The starting design was a 113-residue nanobody (VHH) modeled against a largely helical face of the CRISPR-associated endoribonuclease Cas2 from Veillonella. All structures and effects on binding described here were computed, and none was tested by experiment.

Target sequence: MQYLISYDLSDTKIRNRVVKYLESFCYRVQYSVFLCVHARIRIETIIKQLEILTRNDETKRLLIVSISDTAKTPIWCNKPLPLQEEQILIV

Starting nanobody: QVQLQESGGGLVQPGGSLRLSCAASGTIDSLEFMGWYRQAPGKERELVASIISDYGPNYAESVEGRFTISRDNVKNTLYLQMNSLKPEDTAMYYCRDFDSDSWGQGTQVTVSS

Backbone model:
């Protein structure tokens, strides 16, 4: 399963904790956007940890989108991504 | 400036147990968010377990049910109890404090028959 994880966090300490946690098993594609290709942690576990880490940020927004549809989902990035070749569409 | 020192690694047979310790020292403001990582030869370092404050721990799928992370706030020591060890658990194990981004030098765990 592949996931795109995005967040909007206002507290710098909380944001740094989230970054360091997600960098352990995901690729950072933008400042607040991570791509998790072969994370060896279940998504439910990631969700629970993010809720705990961000519990004190009252303005938080968290978004997780599954991109594990093995039908070819077009993904474009101006930089290389750690995806399987058939999942990358370079325009 | 947190200094971390791991201990408790060693050679053990499959199915065996080890308990790793990570002693923290130096200028300790808070050890709220800590974790254990491991790195096998030729592989990337991976998060094995983490714990934050008084909330329940978080585990990698491959170790859930076999490993237990815990912390002694009086001794400033992080533990990893490893049970039912498998050859796949063979790695250098590192302790991390997330807030200071401090790492220990690691302790070797080797599981072989």
């Amino acid at each position: 399963m592949q996931y795109l994880i995005s967040y909007d966090l206002s507290d710098t300490k909380i944001r740094n904790r989230v970054v360091k946690y997600l960098e352990s098993f995901c690729y950072r594609v933008q400042y607040s956007v991570f791509l998790c290709v072969h994370a060896r942690i279940r998504i439910e576990t990631i969700i629970k940890q993010l809720e705990i880490l961000t519990r004190n940020d009252e303005t938080k927004r968290l978004l997780i989108v599954s991109i594990s549809d093995t039908a070819k989902t077009p993904i474009w990035c101006n930089k290389p991504l750690p995806l399987q070749e058939e999942q990358i569409l370079i325009v | 400036q947190v200094q971390l020192q791991e201990s408790g690694g060693g050679l053990v047979q499959p199915g065996g147990s080890l308990r790793l310790s990570c002693a923290a020292s130096g200028t300790i403001d808070s050890l709220e968010f800590m974790g254990w990582y491991r790195q096998a030869p030729g592989k990337e370092r991976e998060l094995v377990a983490s714990i934050i404050s008084d909330y329940g721990p978080n585990y990698a799928e491959s170790v859930e049910g076999r490993f237990t992370i815990s912390r002694d706030n009086v001794k400033n020591t992080l533990y990893l109890q490893m049970n039912s060890l498998k050859p796949e658990d063979t790695a250098m194990y590192y302790c991390r404090d997330f807030d200071s981004d401090s790492w220990g030098q690691g302790t070797q765990v080797t599981v072989s028959s």

Numbering is sequential along each chain and follows no antibody scheme. The binder's Glu32 in CDR1 and Asp99 in CDR3 both formed salt bridges with target Arg17, while its Phe33 lay against target Arg17, Tyr21 and Leu53. In CDR3, Arg96, Phe98 and Asp101 gathered around target Lys20. In CDR2, Tyr55 reached target Ile52 and Arg55, and Asn58 sat against target Gln49. The framework also took part, with Tyr37 and Leu47 at target Ser24, and Glu61 and Glu64 at the loop bearing target Arg40 and Arg42.

Each round applied substitutions to the best design so far, called the parent.

## Round 1: S50T, N58F, R96P

In CDR2, Ser50 grazed target Tyr21 and Gln49, and Asn58 hydrogen-bonded to both and to the backbone of target Thr45. Binder Arg96 rested on target Lys20. Predicted binding after S50T, N58F and R96P was far weaker.

No reliable pose emerged, so any explanation is an inference. Phenylalanine cannot replace asparagine's side-chain hydrogen bonds, and proline may have distorted the base of CDR3.

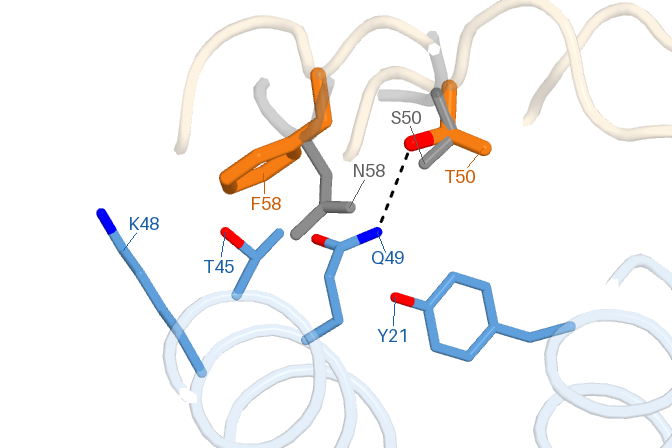
N58F and S50T, with old side chains in gray, new ones in orange, and target Tyr21, Thr45, Lys48 and Gln49 in blue. Dashes in these pictures mark polar contacts in a single prediction; the text goes by what most predictions agree on, which may be fewer bonds.

## Round 2: S50N, N58T

The same two CDR2 residues, facing target Tyr21 and Gln49, became asparagine and threonine. By prediction, S50N and N58T left the binder holding the target more tightly, and this variant became the parent.

Asn50 still made only glancing contact. Thr58 kept a hydrogen bond to target Gln49 and lay against target Thr45, while binder Ile52 gained contact with target Leu53. Threonine's hydroxyl and methyl groups may have suited this partly polar patch, although neither substitution was tried alone.

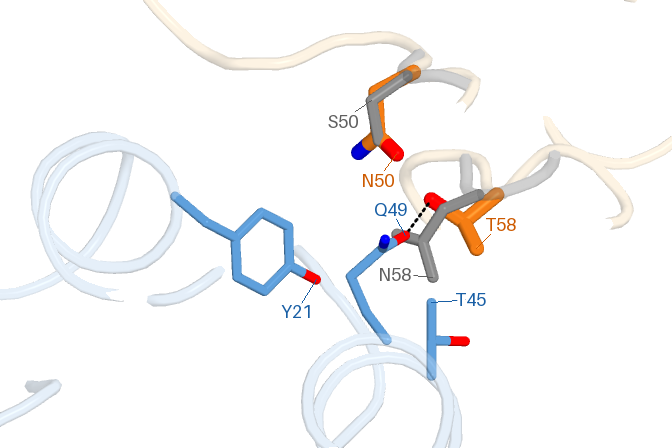
N58T and S50N beside target Tyr21, Thr45 and Gln49.

## Round 3: I52P, D54G

In CDR2, binder Ile52 touched target Leu53, whereas Asp54 had no lasting contact. Following I52P and D54G, the target was predicted to be bound far less well than by the parent.

The variant could not be placed with confidence. Proline restricts a backbone and glycine loosens it, so the pair may have favored a loop shape that fitted poorly in this parent.

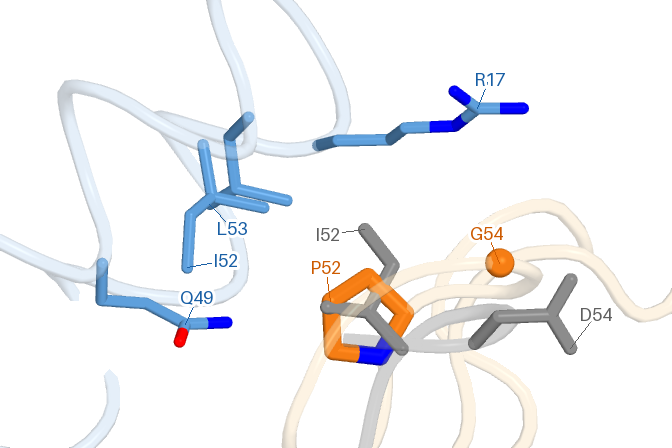
I52P and D54G with target Arg17, Gln49, Ile52 and Leu53.

## Round 4: N50H, T58K

Binder Asn50 brushed target Tyr21 and Gln49, and binder Thr58 engaged target Thr45 and Gln49. N50H and T58K, when placed in the parent, shifted predicted binding sharply for the worse.

The model offered no dependable contacts. Both new side chains were larger and may have crowded the space around target Gln49.

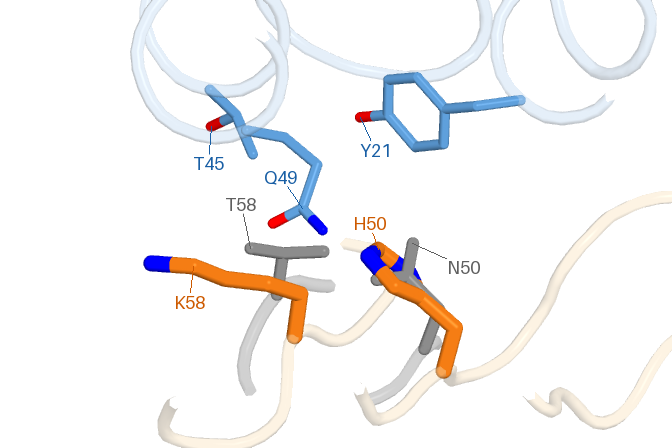
N50H and T58K near target Tyr21, Thr45 and Gln49.

## Round 5: I52P, D54G, Y59S

This round again replaced binder Ile52, which touched target Leu53, and the uninvolved Asp54. It added Y59S at a CDR2 tyrosine that skimmed target Ile41 and Thr45. The prediction was a better binder than the parent, and all three substitutions were carried forward.

Pro52 lay against target Ile52 and hydrogen-bonded through its backbone to target Gln49, which also bonded to binder Asn50 and Ser53. Binder Pro57 settled onto target Tyr21 and Phe25, and Thr58 now met target His38 and Ile41. Binder Tyr55 lost its contacts with target Ile52 and Arg55.

Only Y59S separated this variant from that of round 3, so it made the difference in this background. Yet Ser59, like Gly54, had no steady contact with the target. Removing the bulky ring may have allowed the altered loop to reseat.

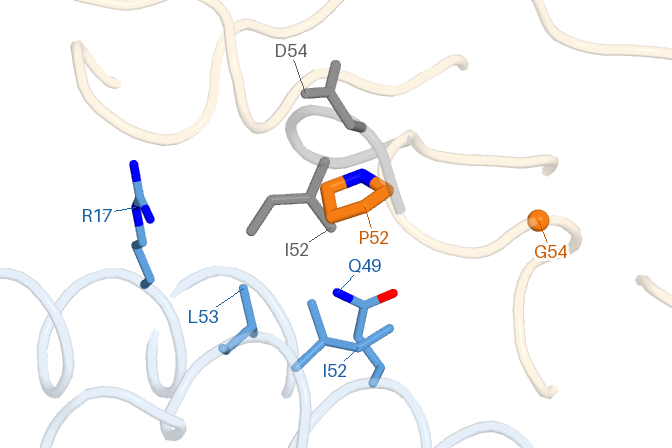
I52P and D54G alongside target Arg17, Gln49, Ile52 and Leu53.

## Round 6: E32R, T58I

Binder Glu32 paired with target Arg17, and binder Thr58 leaned on target His38 and Ile41. The binder carrying E32R and T58I fell far short of the parent in predicted binding.

There was no trustworthy pose. Charge reversal probably turned attraction to target Arg17 into repulsion, though isoleucine's added bulk may also have mattered.

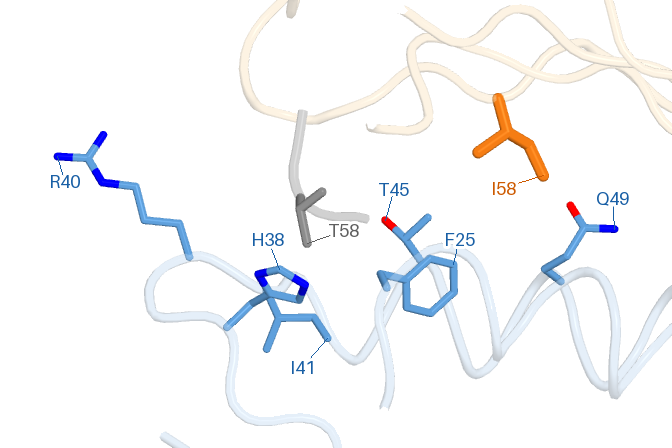
T58I, overlaid on the parent's pose, near target Phe25, His38, Ile41 and Thr45.

## Round 7: E32N, P57T, T58Q

Along with binder Glu32 and Thr58, this round changed Pro57, which nestled among target Tyr21, Phe25, Thr45 and Ile46 and shared a backbone hydrogen bond with target Arg42. Computed binding after E32N, P57T and T58Q was much weaker.

The complex was left uncertain. Asparagine could not preserve the salt bridge to target Arg17, and threonine may have replaced proline's rigid, nonpolar ring poorly.

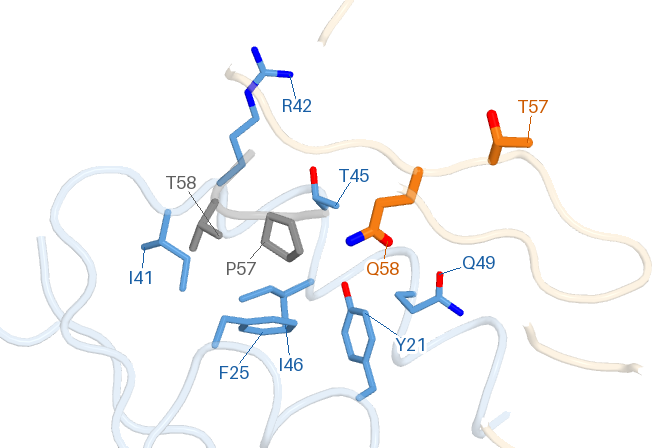
P57T and T58Q, overlaid on the parent's pose, with target Tyr21, Phe25, Ile41, Arg42 and Ile46.

## Round 8: F33W, N50Y, P52N

Binder Phe33 contacted target Arg17, Tyr21 and Leu53, while binder Asn50 and Pro52 both bonded to target Gln49. F33W, N50Y and P52N were expected to leave the binder holding the target far less tightly.

No convincing pose was found. Two larger aromatic side chains may have overfilled the interface, and losing proline may have relaxed CDR2.

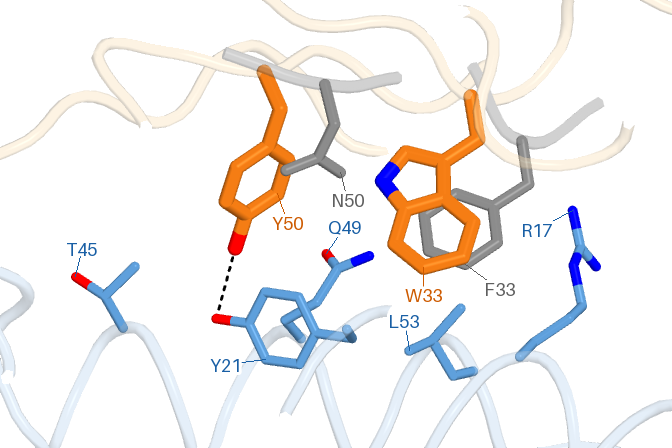
F33W and N50Y among target Arg17, Tyr21, Gln49 and Leu53.

## Round 9: E32D, N50S, D99N

Binder Glu32 and Asp99 supplied the salt bridges to target Arg17, and Asn50 bonded to target Gln49. Following E32D, N50S and D99N, the target was predicted to be bound much more poorly than by the parent.

New contacts could not be assigned. Shortening one acid and neutralizing the other plausibly weakened both links to the arginine at once.

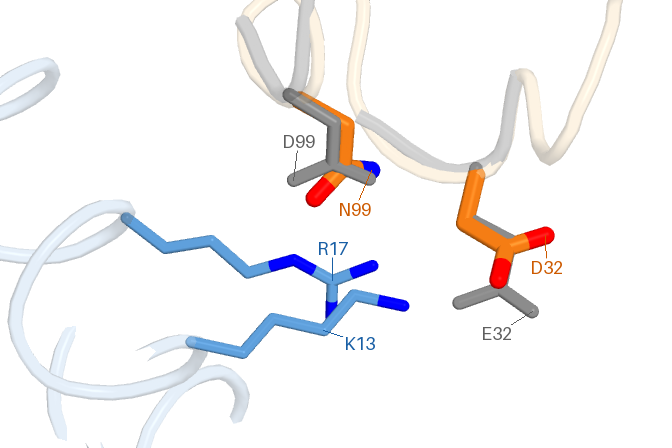
D99N and E32D, overlaid on the parent's pose, beside target Lys13 and Arg17.

## Round 10: S53Y, D101N

Ser53 in CDR2 hydrogen-bonded to target Gln49, and Asp101 in CDR3 touched target Lys20. S53Y and D101N, placed in the parent, left predicted binding about where it was, so the parent was retained.

Tyr53 spread across target Thr45, Lys48, Gln49 and Ile52 without serine's hydrogen bond. Asn101 still touched target Lys20, while binder Leu47 lost contact with target Ser24. Gains and losses may have canceled, and the charge at position 101 appeared dispensable in this combination.

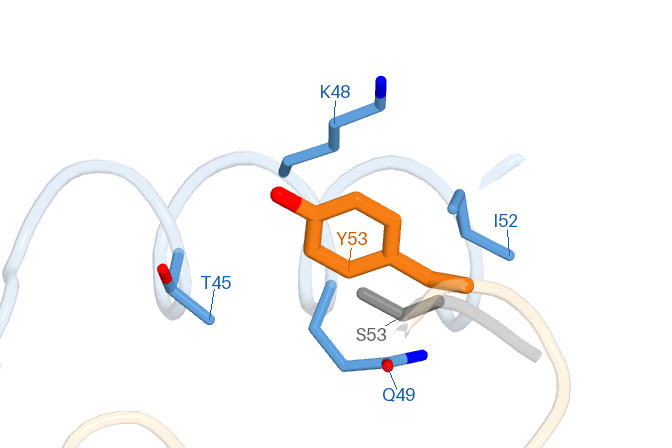
S53Y with target Thr45, Lys48, Gln49 and Ile52.

## Round 11: R96G, D101Q

Binder Arg96 hydrogen-bonded to the backbone of target Lys20, and Asp101 lay against the same lysine. With R96G and D101Q, the prediction was a far poorer binder than the parent.

The model found no secure placement. Glycine removed the arginine side chain and may also have made CDR3 too flexible, though its effect could not be separated from that of Gln101.

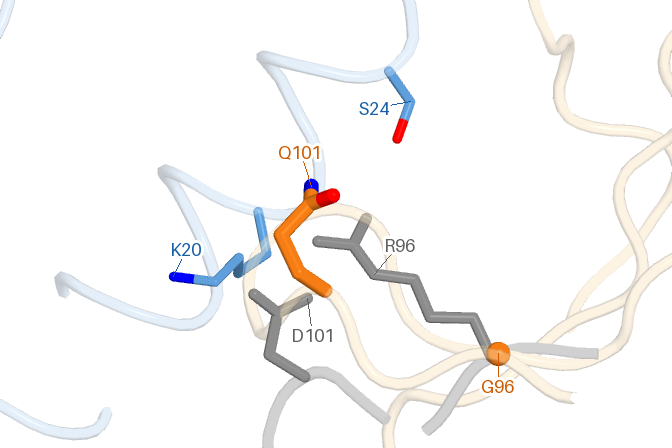
R96G and D101Q, overlaid on the parent's pose, near target Lys20 and Ser24.

## Round 12: S30D, S53V, D99G

Ser30 in CDR1 only grazed target Arg17, the salt-bridge partner of binder Asp99, and binder Ser53 bonded to target Gln49. The binder carrying S30D, S53V and D99G greatly underperformed the parent in modeled binding.

Its pose was unresolved. The new acid at position 30 apparently could not make up for the combined loss of the Asp99 carboxylate and the Ser53 hydroxyl.

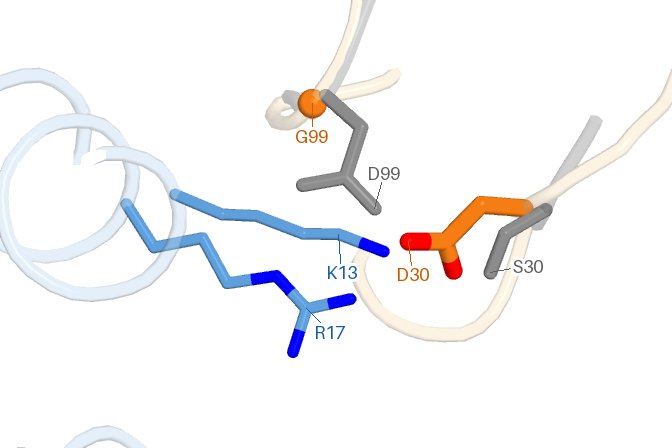
D99G and S30D, overlaid on the parent's pose, with target Lys13 and Arg17.

## Round 13: S53D, T58K

Binder Ser53 bonded to target Gln49, and binder Thr58 sat against target His38 and Ile41. Predicted binding after S53D and T58K was far weaker.

No reliable contacts were available. As in round 4, lysine at position 58 accompanied a large loss, perhaps here because the nearby target loop already carried Arg40 and Arg42. In neither round was it the only substitution.

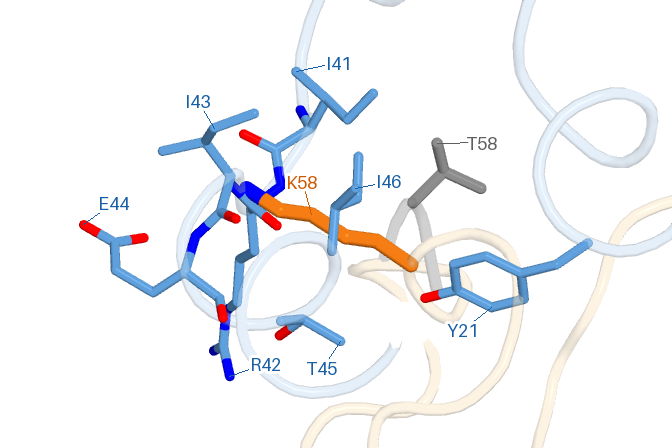
T58K, overlaid on the parent's pose, near target Ile41, Arg42, Glu44 and Thr45.

## Round 14: P57L, D101F

Binder Pro57 occupied the patch around target Tyr21 and Phe25, and Asp101 touched target Lys20. By prediction, P57L and D101F left the binder gripping the target much less tightly.

The pose was again doubtful. Leucine kept position 57 nonpolar, which hinted that proline's shape mattered too, but the large ring at position 101 could equally have been responsible.

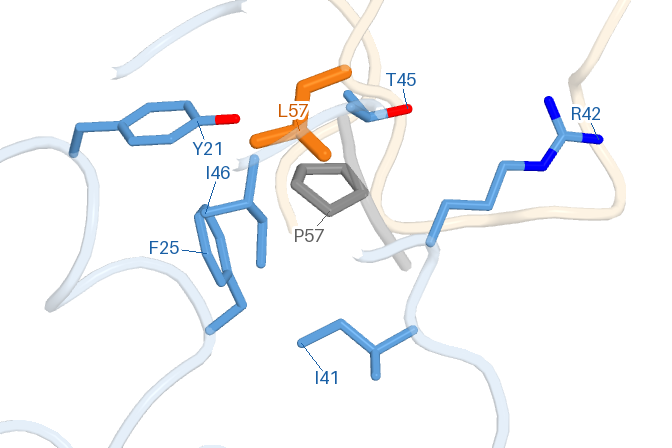
P57L, overlaid on the parent's pose, among target Tyr21, Phe25, Thr45 and Ile46.

## Round 15: S53K, D101E

These substitutions replaced binder Ser53 at target Gln49 and binder Asp101 at target Lys20. Following S53K and D101E, the target was expected to be bound far worse than by the parent.

Without a credible pose, contacts could not explain the loss. Lys53 may have been repelled by target Lys48, or the longer glutamate may have fitted CDR3 poorly.

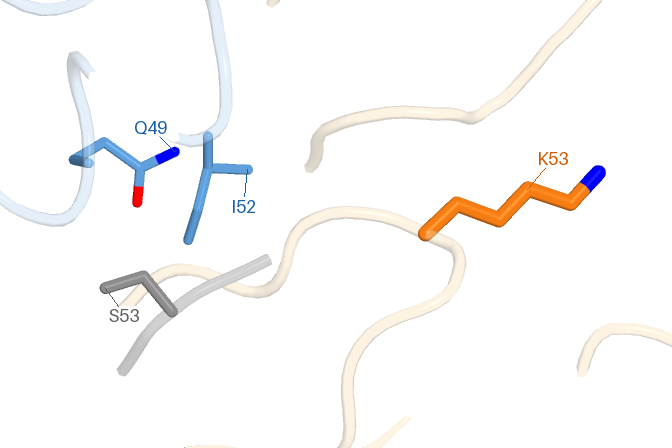
S53K, overlaid on the parent's pose, beside target Gln49 and Ile52.

## Round 16: F33M, S53T, D99M

Binder Phe33 and Asp99 both engaged target Arg17, and binder Ser53 bonded to target Gln49. F33M, S53T and D99M, introduced into the parent, shifted computed binding strongly for the worse.

No dependable complex resulted. Threonine kept a hydroxyl, so losing an aromatic ring and a salt bridge around the same arginine seemed the likelier cause.

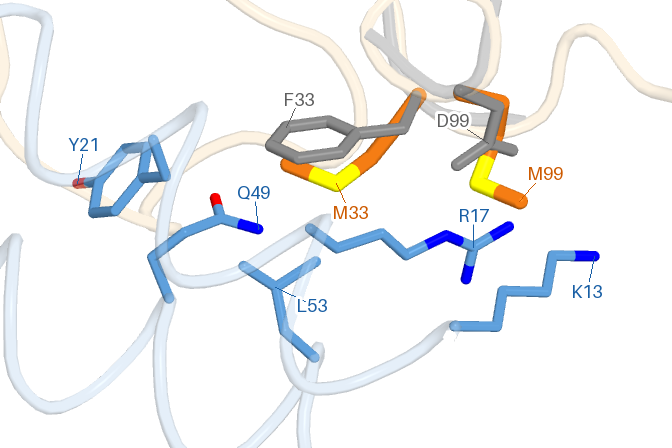
F33M and D99M, overlaid on the parent's pose, with target Arg17, Tyr21 and Leu53.

## The resulting design

The best design came from round 5 and carried S50N, I52P, D54G, N58T and Y59S. Its interface was modeled with confidence, and its predicted binding was far better than that of the starting nanobody.

Final sequence: QVQLQESGGGLVQPGGSLRLSCAASGTIDSLEFMGWYRQAPGKERELVANIPSGYGPTSAESVEGRFTISRDNVKNTLYLQMNSLKPEDTAMYYCRDFDSDSWGQGTQVTVSS

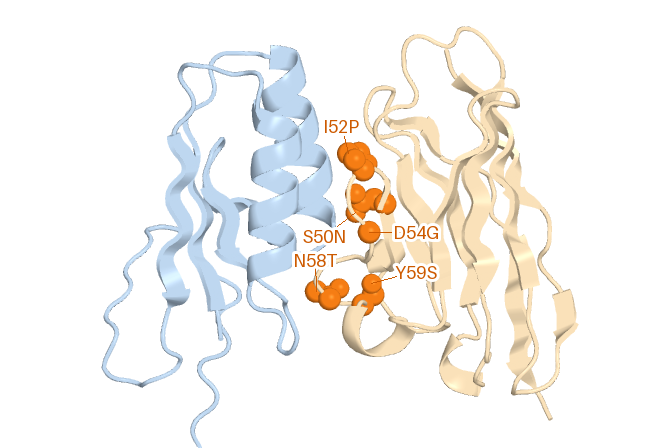
The whole final complex, with the target in pale blue, the binder in pale orange and side chains that differ from the start as orange spheres.

Every retained substitution lay in CDR2, where the predictions favored mostly compact side chains: Asn50, Pro52 and Ser53 around target Gln49, Pro57 against target Tyr21 and Phe25, and Thr58 beside target His38 and Ile41. Pro52 and Gly54 were favored only when Ser59 came with them. Position 53 also tolerated tyrosine, in company with Asn101.

Elsewhere, the predictions favored keeping the acids Glu32 and Asp99 and the aromatic Phe33 at target Arg17, and Arg96 at target Lys20. The framework contacts, including Glu61 and Glu64 with target Arg40 and Arg42, were never varied. Because substitutions always came in groups, the cautions apply to combinations. The predictions disfavored those that stripped acids from around target Arg17, replaced binder Pro57 or Arg96, put charge at binder position 53, or brought large side chains to binder positions 50 and 58.